Client: The target is a DUF433 domain-containing protein: MKEAQLLQRIVVDPKVMAGKPVIRGTRLPVEYILKLLAHGATVEEILQEYSGLTHEDIQACLLFATRVLEKTDFMPLIASEE

The starting nanobody, numbered sequentially along its chain, is: EVQLVESGGGVVQPGGSLRLSCAASGFSVKLNDLYWYRQAAGIERELIAAITVSGSTYYVDSVKGRFTISRDNSENTMYLQMNSLRAEDTGLYYCATDRPQLYSGPRIYWGQGTLVTVSS

Computed backbone of the complex, before any changes:
């Protein structure tokens, strides 16, 4: 899956979780998913806990974090509309 | 459906021990931070112990060295071992979890409580 398509799964909307990045269609923050992974949760365990998520949603959280760490140079097209 | 059910409360003499259990359903104790709270008569509910996803623990000073929080992931159950009980430990003990929800945001879930009475 192309990175641009994957990043479309992450949205920032001031009306949702005070503008925290969330998985599209949910109120689940990207930072929460990353916290679970950091403390040893497997992708399969997370998907069992939150059955509305897909493997691609978890990949999108990781890619989003990577882009944040690539300095602070955000691509405005990624944050639009959604 | 998320549920927390406490058990193991009772009447005990000062210096005695009790083990509380908190059986969880609808979520995994492995993936969530878990808490024990205590409420004495006429006092607001206070946090007394916590265990995080990483296994790190916290205790309020009044119970340190006497109480031990633990969990059993295979039984999906949290425990509170209470030793050297004192009269001031008397109260209603609650387990709780603060977990994010997919569509409605974070929510705190509470058990109904189990009564511990330490009588001299």

Consultant: Every structure and binding outcome here is a computer prediction, not a measurement.

Client: The first design is S28Y/G105W. Binder S28, in CDR1, hydrogen-bonds through its backbone to target E49, while G105, in CDR3, grazes target M17 and R27. What does this pair do to affinity?

Consultant: It lowers predicted affinity. Y28 keeps the backbone bond, rests against target Q48 and E49 and hydrogen-bonds to Q48, and W105 lies against M17 and R27. However, binder Y103 loses its contact with target T26, so the added bulk may displace part of CDR3. The starting sequence remains the template, meaning the best design so far, on which new edits are made.

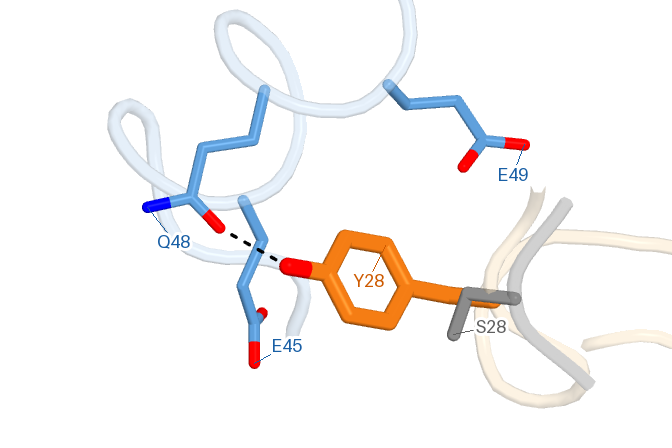
S28Y is shown with target E45, Q48 and E49, with the old side chain gray, the new one orange and target residues blue. The close-ups each come from a single predicted structure, whose polar contacts are dashed; the discussion ignores those that don't recur across predictions.

Client: Binder S54, in CDR2, sits against target H39, and Y103, in CDR3, against target T26. Does S54K/Y103Q cost us anything in binding?

Consultant: Yes, binding is predicted to weaken. K54 still touches H39, while Q103 trades the T26 contact for a hydrogen bond to the backbone of target G25. That bond may be a poor substitute for aromatic packing, though either edit could be responsible.

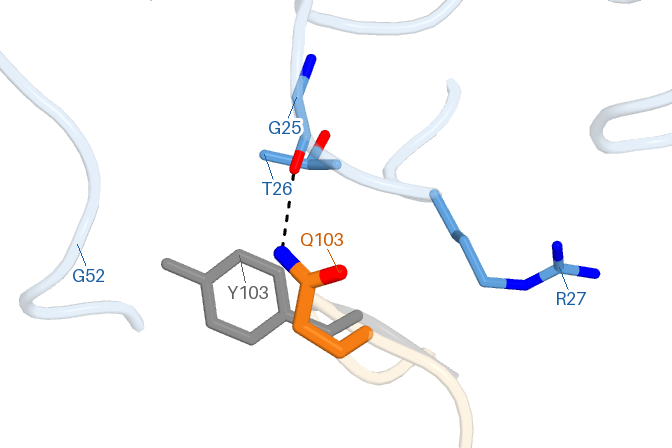
Y103Q is shown with target G25, T26, R27 and G52.

Client: Binder V53, in CDR2, also leans on target H39. Would V53G make the binder better?

Consultant: Probably not; it looks worse in the model. G53 has no stable contact with the target. Glycine removes the hydrophobic side chain and makes the backbone more flexible, and both effects could loosen the hold on this target helix.

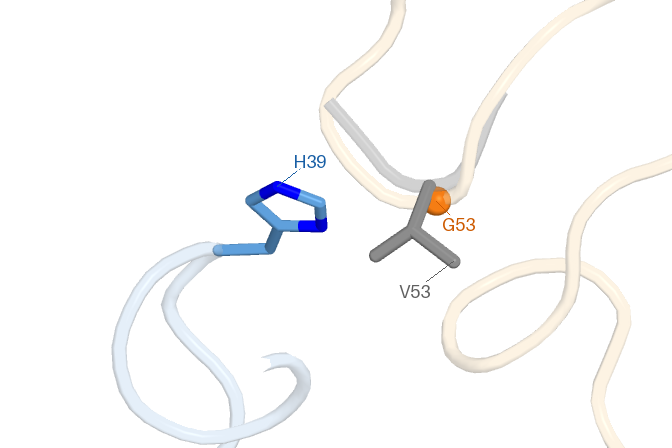
V53G is shown beside target H39.

Client: Binder R99, in CDR3, forms a salt bridge with target E49. True or false: relative to the template, R99W would favor binding.

Consultant: False; it is expected to disfavor binding. W99 hydrogen-bonds to E49 and lies against target Y50. Binder N32 gains a hydrogen bond to target Y32, while binder L31 loses touch with target E45. The new neutral contacts apparently do not repay the lost charge pair.

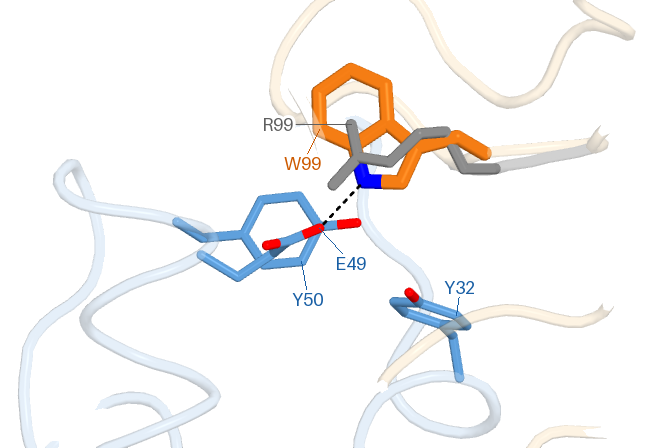
R99W is shown with target Y32, E49 and Y50.

Client: R99S replaces the same salt-bridging arginine with a small polar residue. What does that do to affinity?

Consultant: Computed affinity falls. S99 only brushes target Y50, binder K30 and L31 stop packing against target E45, and binder N32 exchanges its hydrogen bond to target E49 for one to Y32. Since large and small replacements both fare worse, arginine's charge and reach probably matter, perhaps also in keeping CDR1 seated.

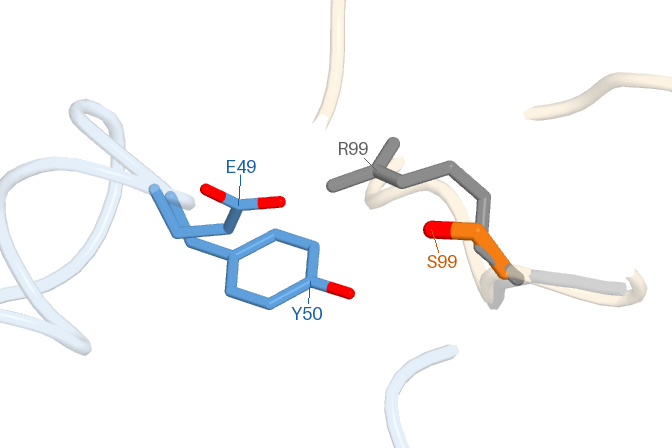
R99S is shown with target E49 and Y50.

Client: Binder D33, in CDR1, makes a salt bridge with target K35, and S104, in CDR3, just reaches target R27. Does D33L/S104D cost us any binding?

Consultant: Yes, the prediction is weaker binding. L33 makes no lasting contact, and D104 still only skims R27, without forming a salt bridge. The likely problem is that one charge pair disappears and none replaces it, although the two edits are not separated.

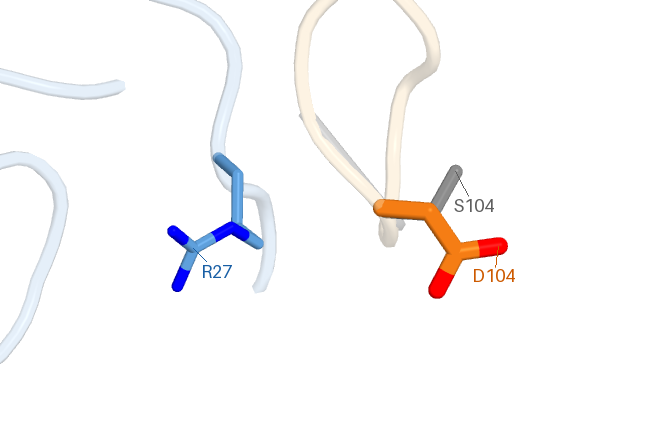
S104D is shown beside target R27.

Client: Binder L102, in CDR3, nestles among target T26, L28, Y50, G52 and L53, and its backbone hydrogen-bonds to that of R27. Would L102V improve the binder?

Consultant: Probably not; predicted binding is worse. V102 keeps the backbone bond and touches T26 and Y50, but no longer reaches L28, G52 or L53. Binder P100 also loses its backbone hydrogen bond to Y50. Valine is one carbon shorter and seems unable to fill this pocket between the target's loops.

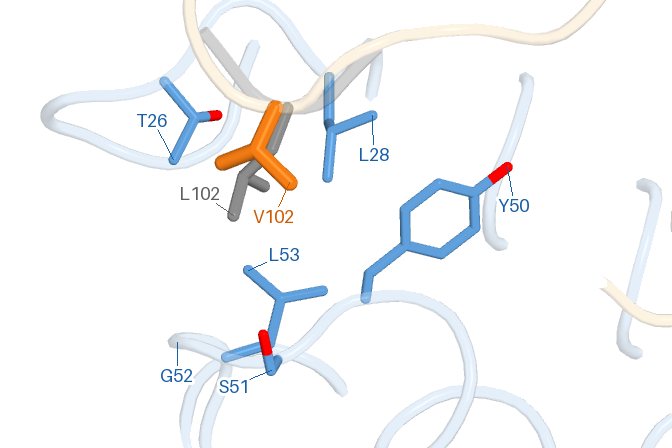
L102V is shown with target T26, L28, Y50, G52 and L53.

Client: Binder Y58, in CDR2, has no stable target contact. P100, in CDR3, rests on target Y32 and bonds through its backbone to Y50. True or false: Y58H/P100V would favor binding over the template.

Consultant: True, according to the prediction, and this becomes the template. H58 also makes no stable contact. V100 keeps the Y50 bond and packs against target L28 instead of Y32. Binder R99 gains packing against target E49 and Y50, though binder L31 leaves target E45. Removing proline's constraint may let CDR3 settle better, but H58 could contribute indirectly.

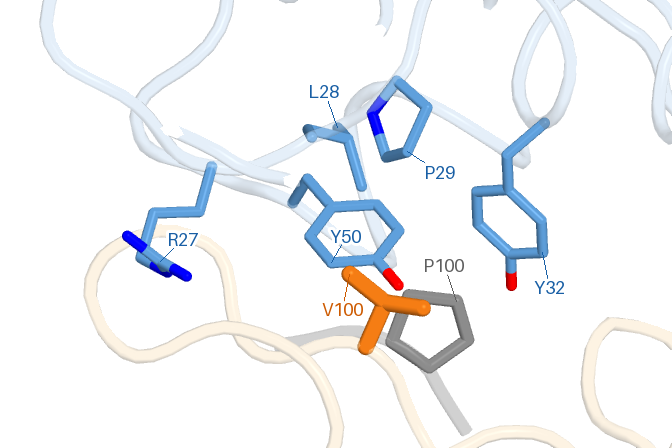
P100V is shown with target L28, P29, Y32 and Y50.

Client: Binder K30, in CDR1, forms a salt bridge with target E45, and V100 now contacts target L28 and Y50. What does K30H/V100S do to affinity?

Consultant: It lowers predicted affinity sharply. The model finds no reliable placement for the binder, so contacts cannot explain the drop. Chemically, a mostly neutral histidine is a weak partner for glutamate, and serine offers little hydrophobic surface; either could matter.

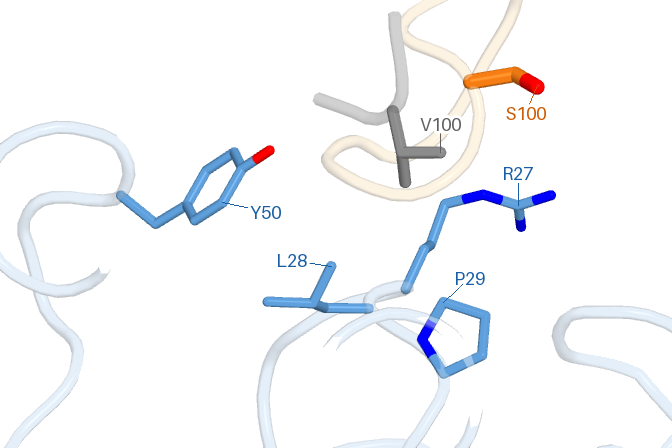
V100S is shown with target R27, L28, P29 and Y50.

Client: Binder K30 pairs with target E45, while R99 pairs with target E49, bonds to its backbone and lies against E49 and Y50. Does K30Q/R99N cost us anything?

Consultant: Yes, a great deal of predicted binding. The bound arrangement is too uncertain to assign contacts. Both edits replace a positive side chain with a neutral amide, plausibly removing much of the attraction to the target's acidic helix.

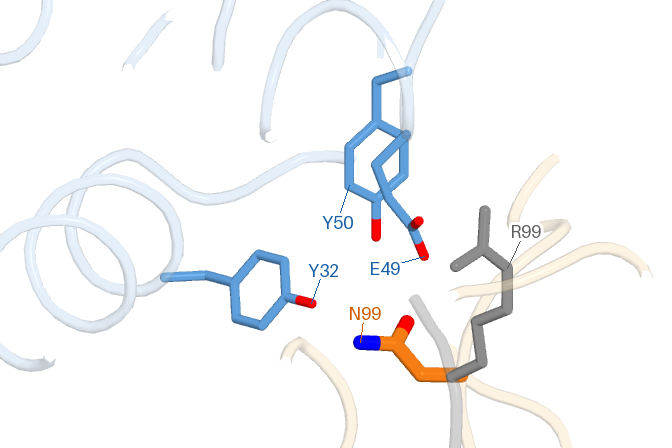
R99N is shown with target Y32, E49 and Y50, with the variant laid onto the template's pose.

Client: Binder L31, in CDR1, touches target L36 and E49 and bonds through its backbone to Y32. L102 occupies the pocket beside target L28 and Y50. Would L31R/L102W make the binder better?

Consultant: Probably not; it looks far worse in the prediction. No trustworthy pose emerges. Tryptophan may overfill the pocket, and arginine may bring charge into a partly hydrophobic site, but both are inferences from the template.

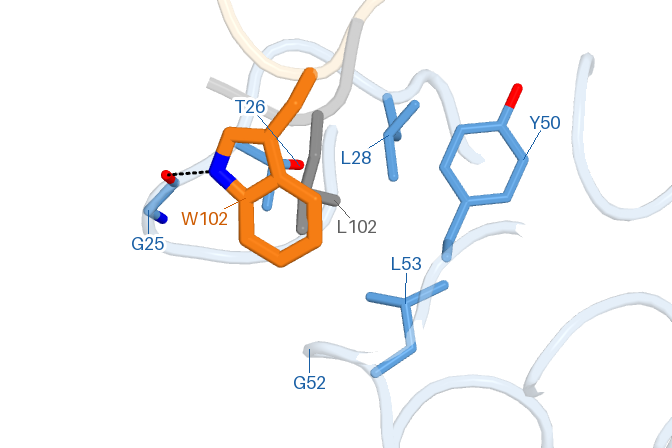
L102W is shown with target T26, L28, Y50, G52 and L53.

Client: L31I/R99Y changes the binder leucine that contacts target Y32, L36 and E49, and the arginine that pairs with E49. True or false: this would favor binding.

Consultant: False; modelled binding weakens. I31 retains only the E49 contact. Y99 hydrogen-bonds to E49 and lies against it and target Y50, but cannot form a salt bridge. Elsewhere in the binder, S28 gains a hydrogen bond to E49, N32 loses one, and V53 shifts from target L36 to H39. The missing charge fits the other R99 results, and isoleucine's different branching may add to the cost.

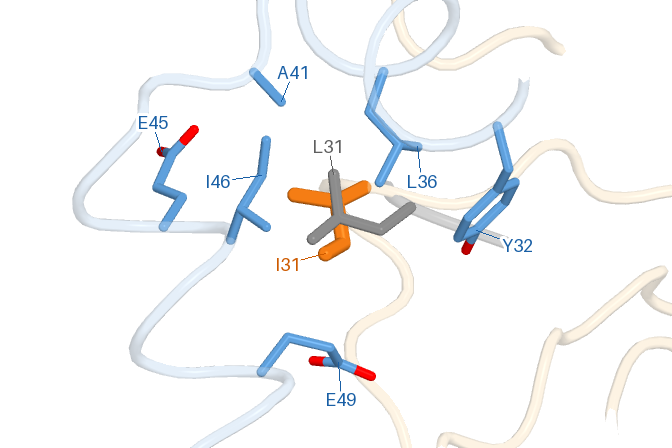
L31I is shown with target Y32, L36, E45 and E49.

Client: Binder V100 sits against target L28, with its backbone bonded to Y50. What does V100Q alone do to affinity?

Consultant: It raises predicted affinity, and Q100 enters the template. Glutamine keeps the Y50 bond and lies against target P29 and Y32, although binder R99 loses its packing against target E49 and Y50. The gain belongs to this one edit, perhaps because a longer, flexible side chain fits the surface near Y32 better.

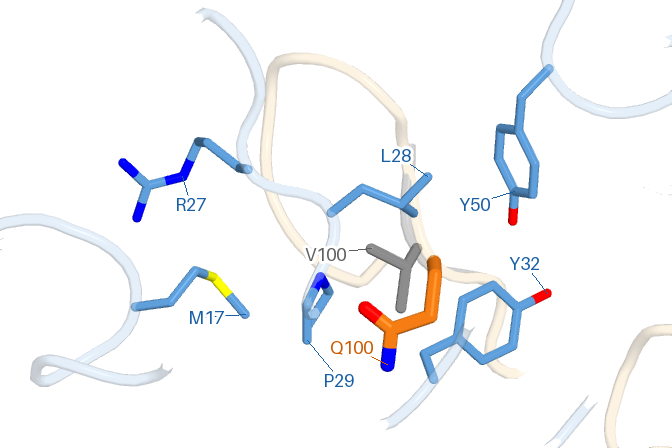
V100Q is shown with target L28, P29, Y32 and Y50.

Client: Binder S54 touches target H39, and R99 pairs with target E49 and bonds to its backbone. Does S54T/R99S cost us any binding?

Consultant: Yes, predicted binding falls, and neither edit is kept. T54 still touches H39, but S99 has no stable contact. R99S is also unfavorable alone, so the lost salt bridge is the likelier cause.

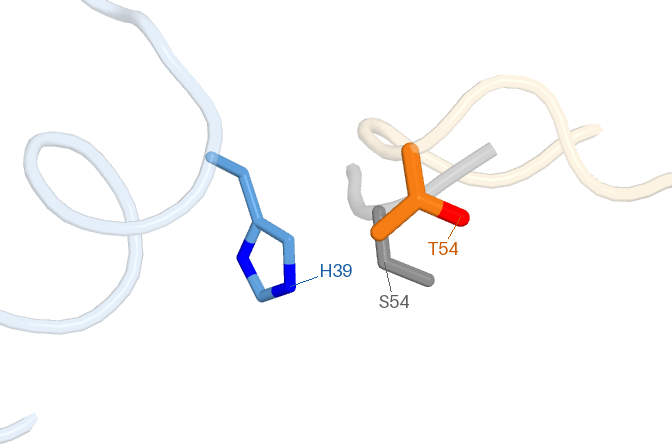
S54T is shown beside target H39.

Client: Binder T52, in CDR2, makes no lasting target contact, and Q101, in CDR3, only grazes target R27 and L28. Would T52L/Q101E make the binder better?

Consultant: Probably, yes; predicted binding improves, and both edits join the template. Neither new residue touches the target consistently, though binder R99 regains packing against target E49. The contacts do not really explain the gain. A change in loop shape, or longer-range attraction between E101 and target R27, is possible.

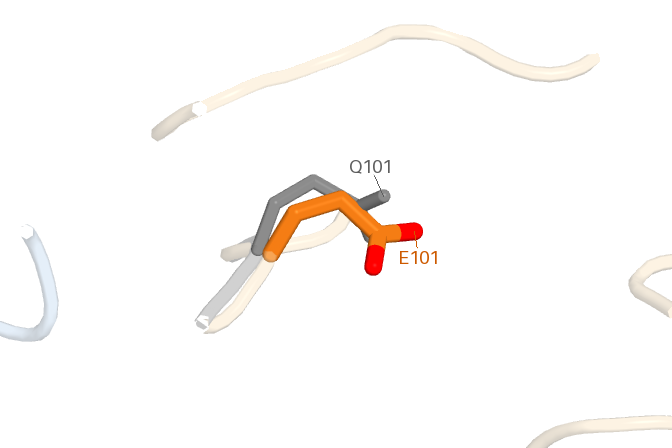
Q101E is shown with no target residue close enough to be drawn.

Client: Binder L31 still contacts target Y32, L36 and E49, and L102 still fills its pocket and bonds to the backbone of target R27. True or false: L31Y/L102W would favor binding.

Consultant: False; it is predicted to disfavor binding strongly, with no dependable pose from which to read contacts. Both designs containing W102 fare very poorly, which suggests a size limit in the pocket. Both also alter L31, however, so tryptophan cannot take the blame alone.

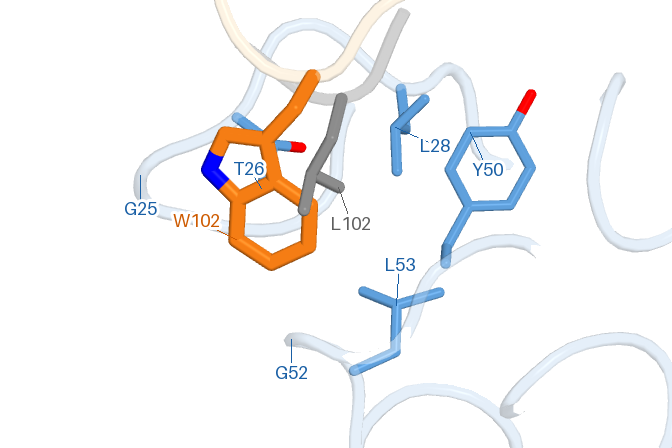
L102W is shown with target G25, T26, L28, Y50, G52 and L53.

Client: Binder L31 leans on target L36 and E49, while Q100 rests on target Y32 and bonds to Y50. What does L31A/Q100F do to affinity?

Consultant: It lowers computed affinity. A31 keeps its backbone bond to Y32 and its E49 contact but loses L36. F100 keeps the Y50 bond and spreads over target M17, L28, P29 and Y32. Binder R99 gains packing against Y50, while binder K30 loses packing against target E45. A looser CDR1 may outweigh the ring's extra contacts, or the ring itself may fit poorly.

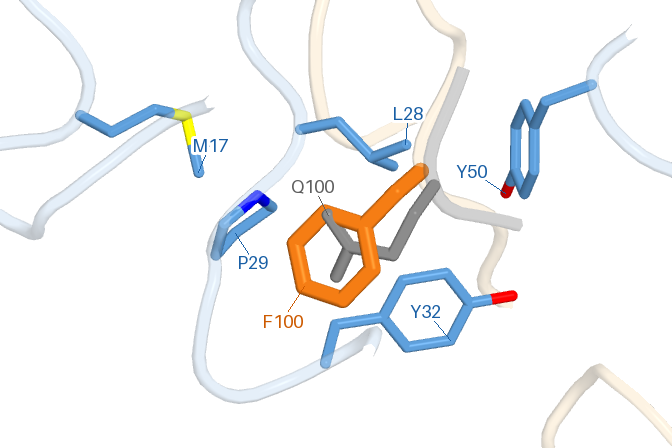
Q100F is shown with target M17, L28, P29, Y32 and Y50.

Client: Binder S54 touches target H39, and Q100 contacts target Y32 and Y50. Does S54T/Q100P cost us anything?

Consultant: Yes, binding is expected to weaken. T54 and P100 keep those same contacts, but binder K30 loses a hydrogen bond to the backbone of target G40. The contacts explain little, although a cost from proline's rigidity would agree with the earlier gains on replacing it. T54 may also contribute.

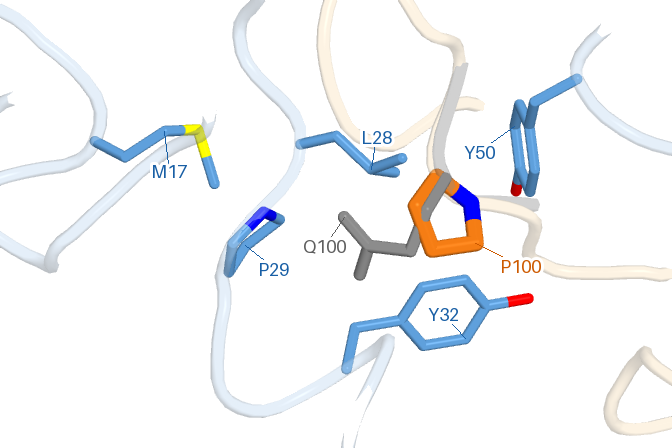
Q100P is shown with target M17, L28, P29, Y32 and Y50.

Client: Binder S28 bonds through its backbone to target E49, and G105 lightly touches target R27. Would S28D/G105N make the binder better?

Consultant: Probably not; the prediction is worse. D28 keeps the backbone bond but brings a negative charge close to target E45. N105 hydrogen-bonds to R27, and binder R99 loses packing against E49. Charge repulsion is a plausible cause, as is the loss of glycine's flexibility.

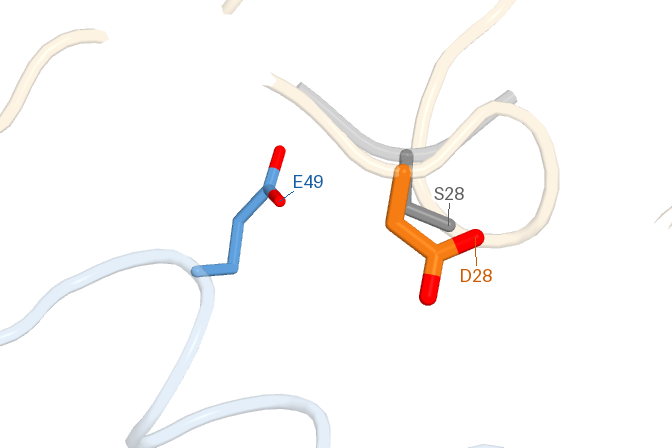
S28D is shown beside target E49.

Client: Which design is best overall?

Consultant: The one carrying T52L/Y58H/P100Q/Q101E. It is predicted to bind far better than the start, with a confidently modelled interface. Its sequence is: EVQLVESGGGVVQPGGSLRLSCAASGFSVKLNDLYWYRQAAGIERELIAAILVSGSTHYVDSVKGRFTISRDNSENTMYLQMNSLRAEDTGLYYCATDRQELYSGPRIYWGQGTLVTVSS

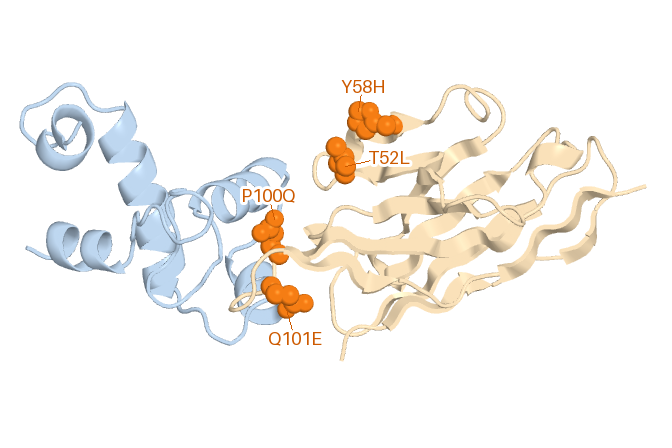
The whole final complex is shown with the target pale blue, the binder pale orange and side chains that differ from the start as orange spheres.

Client: What does this target want from a binder?

Consultant: The predictions favor positive side chains facing its acidic helix, with binder K30 on target E45 and R99 on E49, supported by hydrogen bonds to E49 from binder S28 and N32. They favor leucine at binder position 102, filling the loop pocket while its backbone pairs with target R27, and leucine at 31 against target L36. At binder position 100, glutamine against target Y32 fares best. Binder V53, S54, Y103 and P106 complete the interface on target L36, H39, T26 and M17, respectively. Binder L52, H58 and E101 accompany gains without stable contacts, so their individual roles are uncertain.

The predictions disfavor neutralizing R99 and shortening V53 or L102. Paired edits also caution against bulky residues at 31 and 102, an acid at 28, and replacing K30, D33 or G105. Extra contacts alone do not ensure better predicted binding, especially when they come at the expense of a salt bridge or a well-fitted hydrophobic side chain.